The antibody fragment followed here covers a patch of short strands and loops on a PilZ domain-containing protein from Acidobacteriota. Prolines, exposed backbone and several charged side chains make up much of this surface.

Target sequence: MRSGSQKKRFHRRYPTTGRFSGSQLPLHPSQPKSRAIEGKVRDISDGGFCVIAPHAPETSGLLQGRLLFPRMPAQIPTLVQVRWVEHAPSGPNYRIGLQYVI

Starting antibody variable domains: VH: QVQLVQSGAEVKKPGSSVKVSCKASGYTFTNAYMSWVRQAPGQGLEYLGYIRPNVGRINYNDKFKGRVTITADKSTSTAYMELSSLRSEDTAVYYCARLVFDIDGEDDFVWGQGTMVTVSS VL: DVVMTQSPLSLPVTLGQPASISCRSSQSLLDYMDNYQLYWFQQRPGQSPRRLIYKASNRASGVPDRFSGSGSGTDFTLKISRVEAEDVGVYYCMQAAHRPFTFGQGTKLEIK

Computed backbone of the complex, before any changes:
């Protein structure tokens, strides 16, 4: 039943100048709220997007936030799951892989 | 107010180890680069490495590979740098520094007071 | 490692006159976010370093407006428009575009 790693990707990533602002949702209501994650959006697709930010969330966490694009008048609410976190190729920031929650 | 307070000066013999502490206050300890930098007498600044306590990520300058260990204790908001197999050229002031890199705001760099480590026979 | 080269290494200046310090890197300091990850620190005698300029050209809070930073790519400059007695010390550039972070050798500013 296991599908192999040989399947081609069906999603393309597109460059963007958008921004993301969000907070990691606590696992328990009594836990303190996390610091907001602010970053620039990269590689947006219909499955998710990548954010470049100076602060990193916990991997596998949920972020509740919003997307803002320069030529769009409205902020787009979004709920995403953190899929991976790594250092950016250059500079001190992180690259954060986010997947839309369905 | 962000403050970094380091442990006191140490005199060590060659071949021994030293562990310098850096206690942080005035911010959430786990949200920054906690970096270590040294300065030999009359010399410039040299980066040793960092820890990011919130994700546990550590990076060392390869020049010190195998001799430097950087750790953090979240419960006490304290970072540590241990340098082993000390040599006379390791005589220096050792600084901890909190480095925060921001997207749109001001980057925030705060330095500890320094810890003099003297290696002599 | 990225080599950061400062010049001059010693800079005697008359009070009230301008000063200029150069910092050159062996690689571009443009990061993935299109920022130049170049920083300037001042270390007064007997003190810890303090921040002056972040991201090549931005003056840190509390830094007098006589300090300014400029540059791009691999070539960067710190300028002091009118040197005051309190400006005596050693000035360091640092890059944070590539790991490990590295410093220039330092420029010692003195009043002649």
């Amino acid at each position: 039943m296991r599908s192999g790693s040989q399947k081609k990707r069906f999603h393309r990533r597109y460059p963007t100048t958008g921004r993301f602002s969000g907070s990691q949702l606590p696992l328990h209501p009594s836990q303190p709220k996390s610091r907001a994650i602010e970053g620039k959006v990269r590689d947006i697709s219909d499955g998710g997007f990548c954010v470049i930010a100076p602060h990193a969330p916990e991997t596998s966490g949920l972020l509740q936030g919003r997307l803002l694009f320069p030529r769009m008048p409205a902020q787009i609410p979004t709920l995403v799951q953190v899929r991976w976190v790594e250092h950016a190729p250059s500079g001190p920031n992180y690259r954060i892989g986010l997947q839309y929650v369905i | 107010q962000v403050q970094l307070v380091q442990s006191g000066a140490e005199v060590k013999k060659p071949g021994s180890s030293v562990k310098v502490s850096c206690k942080a206050s005035g911010y959430t300890f786990t949200n920054a680069y906690m970096s270590w930098v040294r300065q030999a007498p009359g010399q410039g600044l040299e980066y040793l490495g960092y820890i990011r306590p919130n994700v546990g990520r550590i990076n060392y300058n390869d020049k010190f590979k195998g001799r430097v260990t950087i750790t953090a204790d979240k419960s006490t908001s304290t970072a540590y740098m241990e340098l082993s197999s000390l040599r006379s050229e390791d005589t220096a002031v050792y600084y901890c520094a909190r480095l925060v890199f921001d997207i749109d705001g001001e980057d925030d760099f705060v330095w500890g007071q320094g810890t003099m480590v003297t290696v002599s026979s | 490692d990225v080599v950061m080269t400062q010049s001059p290494l010693s800079l005697p200046v008359t009070l009230g006159q301008p000063a200029s310090i150069s910092c050159r890197s062996s690689q571009s300091l443009l990061d993935y976010m299109d920022n130049y990850q170049l920083y300037w620190f001042q270390q007064r005698p007997g003190q810890s370093p303090r921040r002056l300029i972040y991201k090549a050209s931005n003056r840190a809070s509390g830094v007098p407006d006589r300090f300014s930073g400029s540059g791009s790519g691999t070539d960067f400059t710190l300028k002091i428009s009118r040197v005051e007695a309190e400006d005596v010390g050693v000035y360091y550039c640092m890059q944070a575009a590539h790991r490990p972070f590295t410093f220039g050798q330092g420029t010692k500013l003195e009043i002649k």

All structures and outcomes come from computational prediction, and nothing was measured in the lab. Numbering is sequential along each chain rather than by an antibody scheme. Each trial alters the current lead, meaning the best design so far, and is compared with it.

The first trial, light-chain Met33→Phe in CDR-L1, is predicted to diminish binding. The methionine rests against target Lys40 and Ile52. The variant cannot be placed reliably on the target, so its contacts offer no explanation, and the starting design stays.

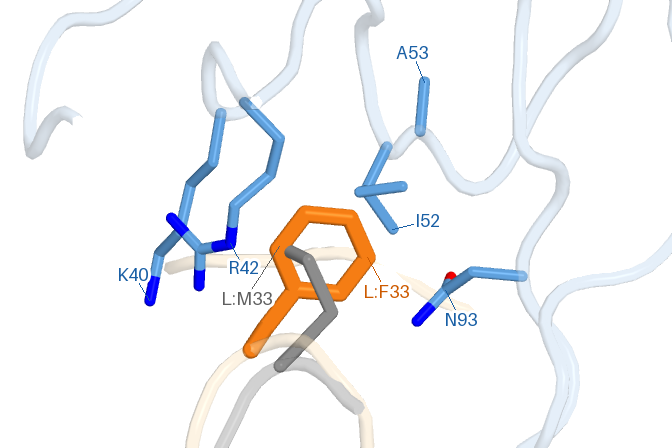
Light-chain Met33→Phe laid onto the starting pose near target Lys40 and Ile52, with the old side chain gray, the new one orange and target residues blue. In every panel, a dashed line is a polar contact in that particular model; the text counts only contacts that most of the models share.

Heavy-chain Arg52→Asp + Asn54→Arg, in CDR-H2, is predicted to boost binding greatly and becomes the current lead. The aspartate keeps a hydrogen bond and packing with target Tyr94, though the bond to target Pro54's backbone goes. Where the asparagine only grazed target Ala56, the new arginine bonds to that residue's backbone and lies along target Pro57 and Glu58.

The antibody also shifts, bringing heavy-chain Tyr33 and Phe101 into contact with target Pro54 while light-chain Tyr32 loses several contacts. The arginine's reach and the new seating may both contribute, but the two changes cannot be credited separately.

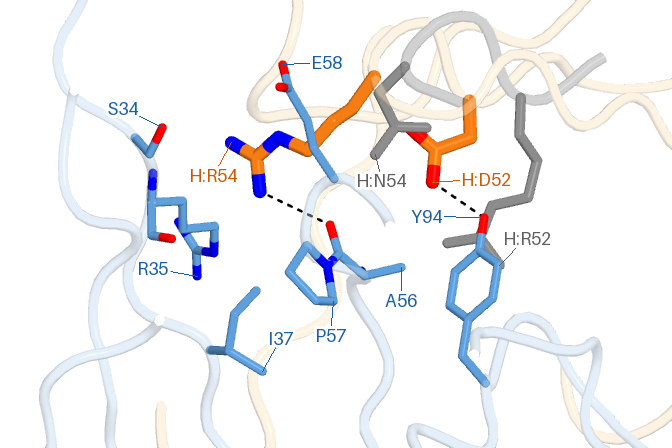
Heavy-chain Arg52→Asp + Asn54→Arg with target Ala56, Pro57, Glu58 and Tyr94.

In CDR-H3, heavy-chain Asp102→Thr is computed to be favorable and is carried forward. The aspartate forms a salt bridge with target Arg35, whereas threonine merely brushes target Pro54. The contacts do not explain the gain, though a charge at an interface can cost more in lost hydration than its salt bridge repays.

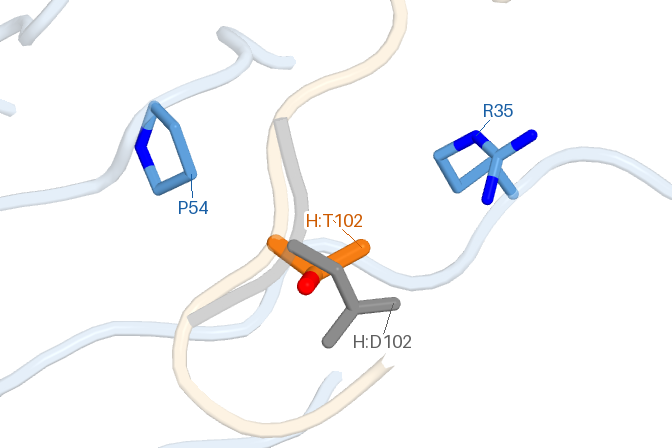
Heavy-chain Asp102→Thr with target Arg35 and Pro54.

Light-chain Tyr32→Trp + Arg99→Phe is expected to make little difference and is not kept. Tryptophan still meets target Ile52 and Asn93 and adds Ala53, but lacks the backbone bond to target Lys40. Phenylalanine cannot replace the arginine's hydrogen bonds to the backbone of target Ala88 and Gly91. New contacts from heavy-chain Arg57 to target Gly91 and Tyr94 may compensate.

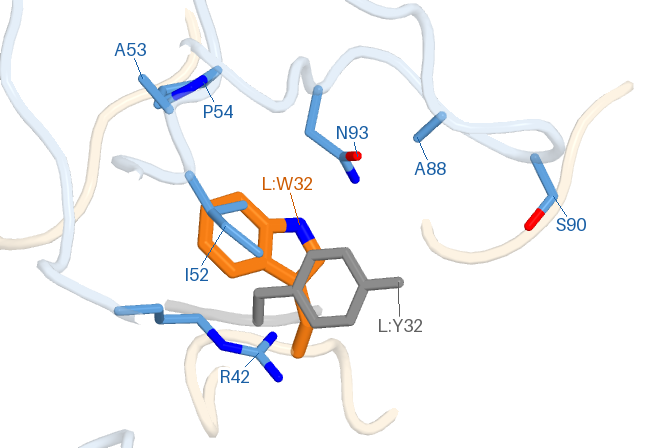
Light-chain Tyr32→Trp with target Ile52, Ala53 and Asn93.

With heavy-chain Phe101→Trp, the antibody is predicted to bind worse, so phenylalanine stays. Both rings sit against target Pro54 and Pro92, and the backbone bond to target His55 survives. The larger ring may disturb its neighbors, since light-chain Phe101 loses contact with target Pro92.

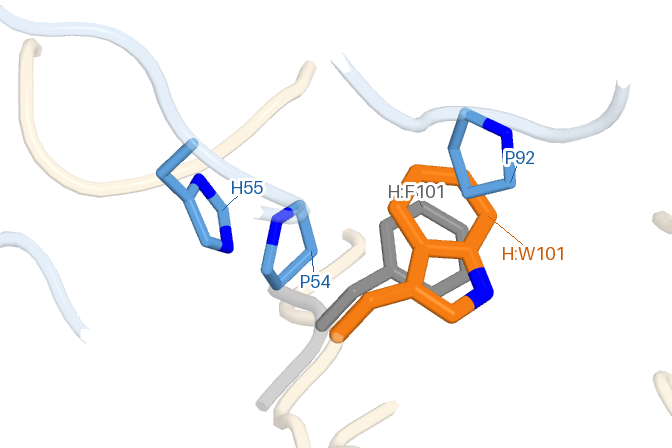
Heavy-chain Phe101→Trp with target Pro54, His55 and Pro92.

At the same position, heavy-chain Phe101→Gln is expected to hurt binding and is set aside. Glutamine reaches target Pro92 but gives up Pro54 and the bond to His55, while heavy-chain Arg54 lets go of target Ala56 and Pro57. A flexible polar side chain is probably a poorer partner for prolines than a flat phenyl ring.

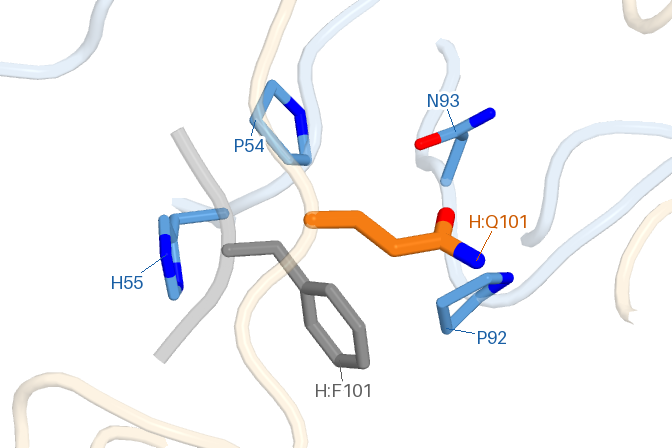
Heavy-chain Phe101→Gln with target Pro54, His55, Pro92 and Asn93.

Light-chain Tyr32→Phe + Asn35→Leu is computed to be neutral, leaving the current lead in place. Without its hydroxyl, the ring still lies against target Ile52 and Asn93, and it gains Ala88 while the backbone bond to target Lys40 disappears. Light-chain position 35 makes no consistent contact with either side chain.

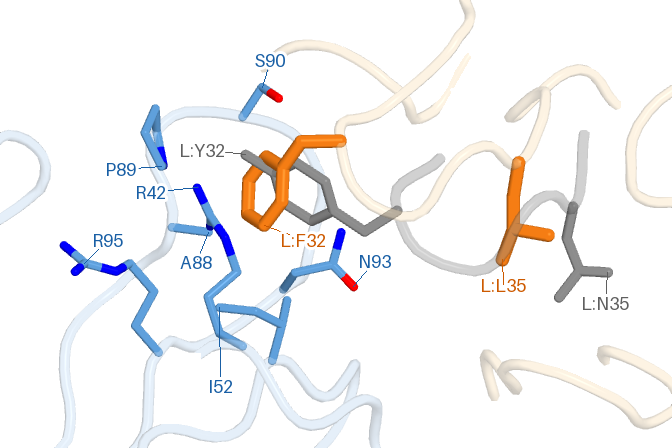
Light-chain Tyr32→Phe + Asn35→Leu with target Ile52, Ala88 and Asn93.

The charge reversal heavy-chain Asp104→Arg leaves predicted binding about the same and is not adopted. A salt bridge with target Arg19 gives way to a glancing contact with target Glu38. That bridge apparently contributes little, as is common for ion pairs exposed to water.

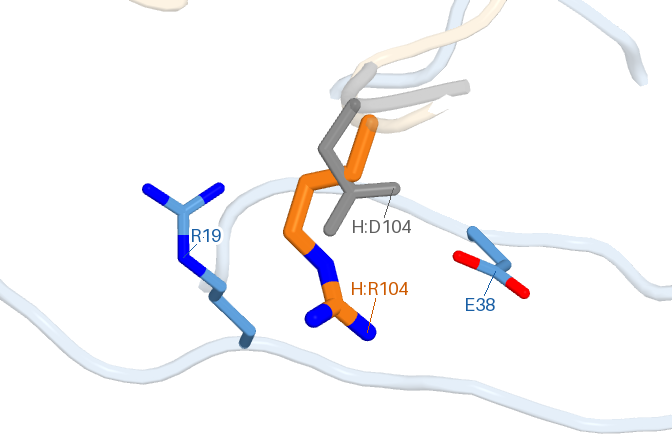
Heavy-chain Asp104→Arg with target Arg19 and Glu38.

Heavy-chain Asn31→Arg + Ile103→Val is predicted to diminish binding sharply and is dropped. In CDR-H1, the asparagine's side chain hydrogen-bonds to the backbone of target Lys33 and Arg35. Arginine loses both bonds and brings positive charge to an already positive loop, though it remains in contact with target Arg35. Valine keeps target Glu38 but trades Arg19 and Gly39 for Pro54. This trial alone cannot apportion the loss.

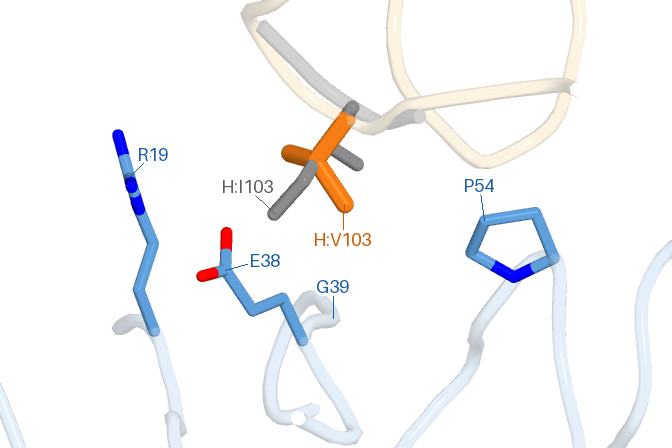
Heavy-chain Ile103→Val with target Arg19, Glu38, Gly39 and Pro54.

Heavy-chain Asn31→Gly + light-chain Tyr32→Arg is computed to be strongly unfavorable, and the current lead holds. Glycine retains only the bond from its own backbone to target Arg35. The arginine leaves target Ile52 and Asn93 for Arg42 and Pro89, and sits near the like charge of target Arg95. Lost hydrogen bonds, lost ring packing and repulsion could each play a part.

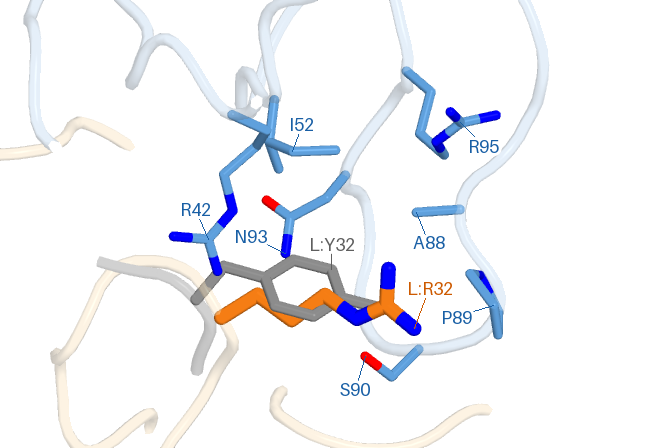
Light-chain Tyr32→Arg with target Arg42, Ile52, Pro89 and Arg95.

Heavy-chain Arg54→Tyr is expected neither to help nor to hurt, so arginine stays. The pose shifts, and tyrosine exchanges the stretch from target Ala56 to Glu58 for a bond to target Lys33's backbone and packing against Arg35. Heavy-chain Asp52 gains a salt bridge with target Arg35, while heavy-chain Tyr33 loses target Pro92. The gains and losses seem to cancel.

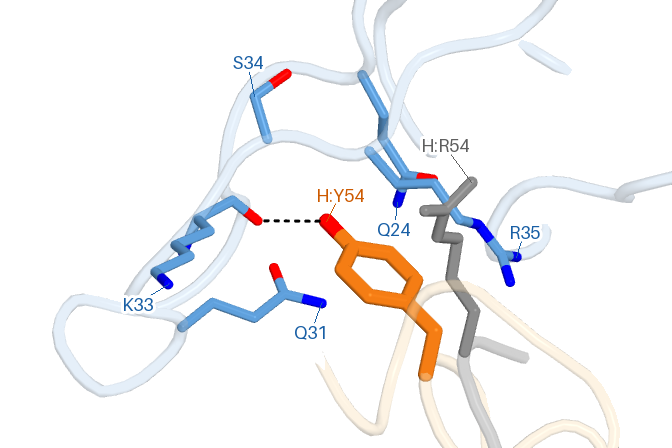
Heavy-chain Arg54→Tyr, with the old binder laid onto the new pose, near target Lys33, Ser34 and Arg35.

The variant with heavy-chain Tyr33→Trp + light-chain Ala97→Thr is predicted to bind about as well as the current lead, which remains. Tryptophan gives up the tyrosine's bonds to the backbone of target Pro54 and Pro92, but its broad ring covers target Pro92 and Tyr94, perhaps making up the difference. Threonine preserves the backbone-to-backbone bond with target Gly91.

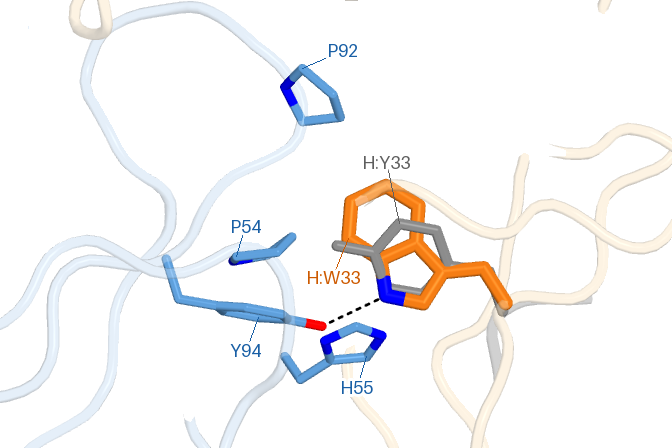
Heavy-chain Tyr33→Trp with target Pro54, His55, Pro92 and Tyr94.

Light-chain Ala97→Ser, in CDR-L3, is computed to be neutral and is not kept. The bond to target Gly91 persists. It uses only backbone atoms, which probably explains why alanine, serine and threonine all support it.

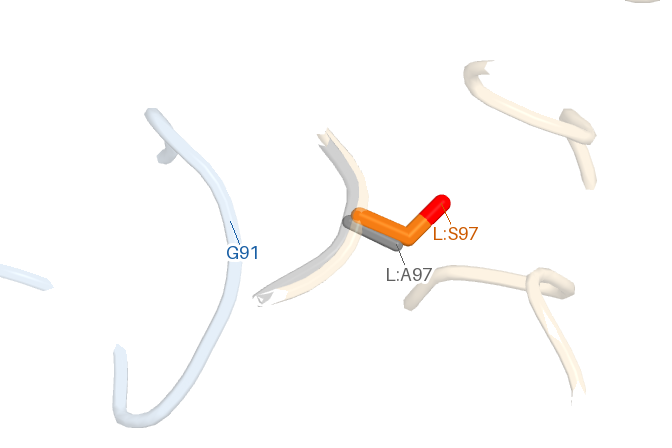
Light-chain Ala97→Ser with target Gly91.

On its own, heavy-chain Ile103→Val has little predicted effect, and isoleucine stays. The shorter side chain keeps target Glu38 and loses Arg19 and Gly39 at no evident cost. This points to heavy-chain Asn31→Arg as the likely source of the large loss when the two were paired.

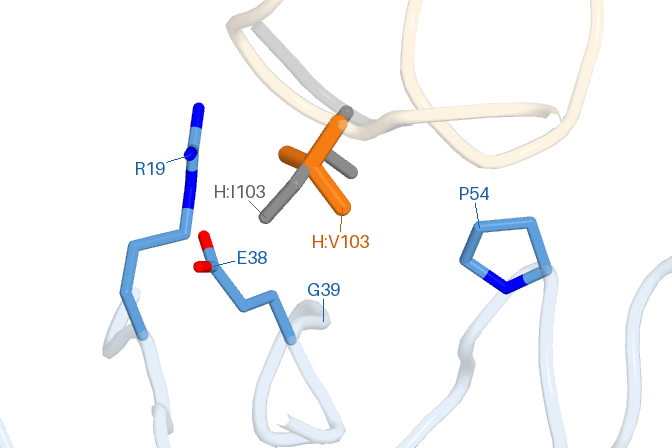
The single change heavy-chain Ile103→Val with target Arg19, Glu38 and Gly39.

Heavy-chain Ile103→Glu is expected to hurt binding and is discarded. Glutamate touches target Glu38 and Gly39 but no longer Arg19. Since valine also loses that contact, the likelier cause is a negative charge placed beside target Glu38.

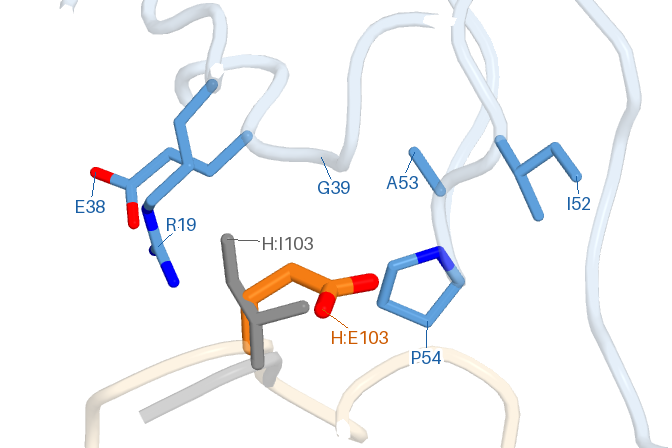
Heavy-chain Ile103→Glu with target Arg19, Glu38 and Gly39.

Light-chain Met33→Phe, now made on the current lead, is predicted to boost binding and is kept. Here methionine touches only target Lys40, while the ring spans Lys40, Ile52, Ala53 and Pro54, a largely nonpolar patch. Neighboring light-chain Tyr32 gains hydrogen bonds to target Ser90, although heavy-chain Phe101 loses target Pro54. The same change was unfavorable in the starting design, so the intervening heavy-chain changes may have seated the antibody in a way that accommodates the ring.

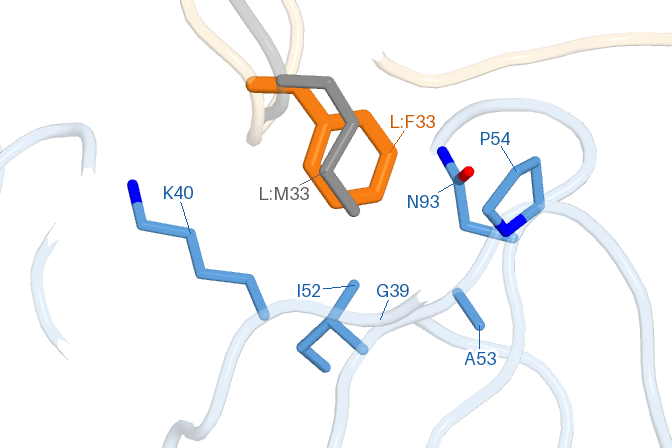
Light-chain Met33→Phe with target Lys40, Ile52, Ala53 and Pro54.

The best design overall combines heavy-chain Arg52→Asp + Asn54→Arg + Asp102→Thr with light-chain Met33→Phe. It is predicted to bind far better than the start, through a confidently modelled interface.

Final sequence: VH: QVQLVQSGAEVKKPGSSVKVSCKASGYTFTNAYMSWVRQAPGQGLEYLGYIDPRVGRINYNDKFKGRVTITADKSTSTAYMELSSLRSEDTAVYYCARLVFTIDGEDDFVWGQGTMVTVSS VL: DVVMTQSPLSLPVTLGQPASISCRSSQSLLDYFDNYQLYWFQQRPGQSPRRLIYKASNRASGVPDRFSGSGSGTDFTLKISRVEAEDVGVYYCMQAAHRPFTFGQGTKLEIK

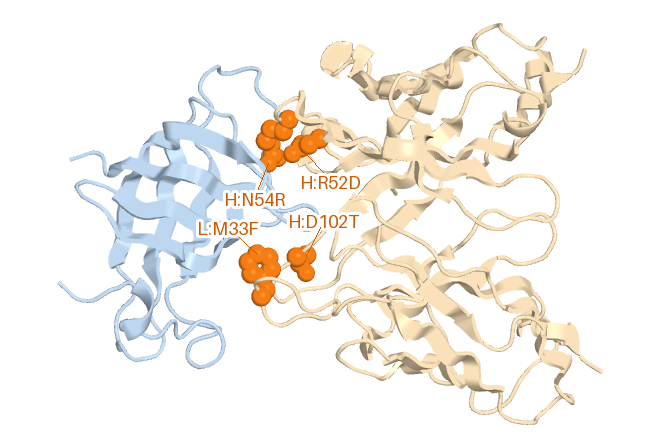
The final complex, with the target pale blue, the antibody pale orange and side chains that differ from the start as orange spheres.

The predictions favor a binder that hydrogen-bonds to this target's exposed backbone and covers its prolines and Ile52 with rings. That means asparagine at heavy-chain 31 beside target Arg35, phenylalanine at heavy-chain 101 against target Pro92, and aromatic residues at heavy-chain 33 and light-chain 32. They also favor heavy-chain Asp52 paired with arginine or tyrosine at 54, threonine over aspartate at heavy-chain 102 and, in the setting of the final heavy chain, phenylalanine at light-chain 33. Heavy-chain 103 suits a branched nonpolar side chain, while light-chain 97 accepts several small ones.

Salt bridges appear dispensable at the two positions where they were tested. The predictions argue against a bulkier or polar residue at heavy-chain 101, a negative charge beside target Glu38 and, less certainly, arginine at heavy-chain 31 or light-chain 32, where it faces the target's own positive charges.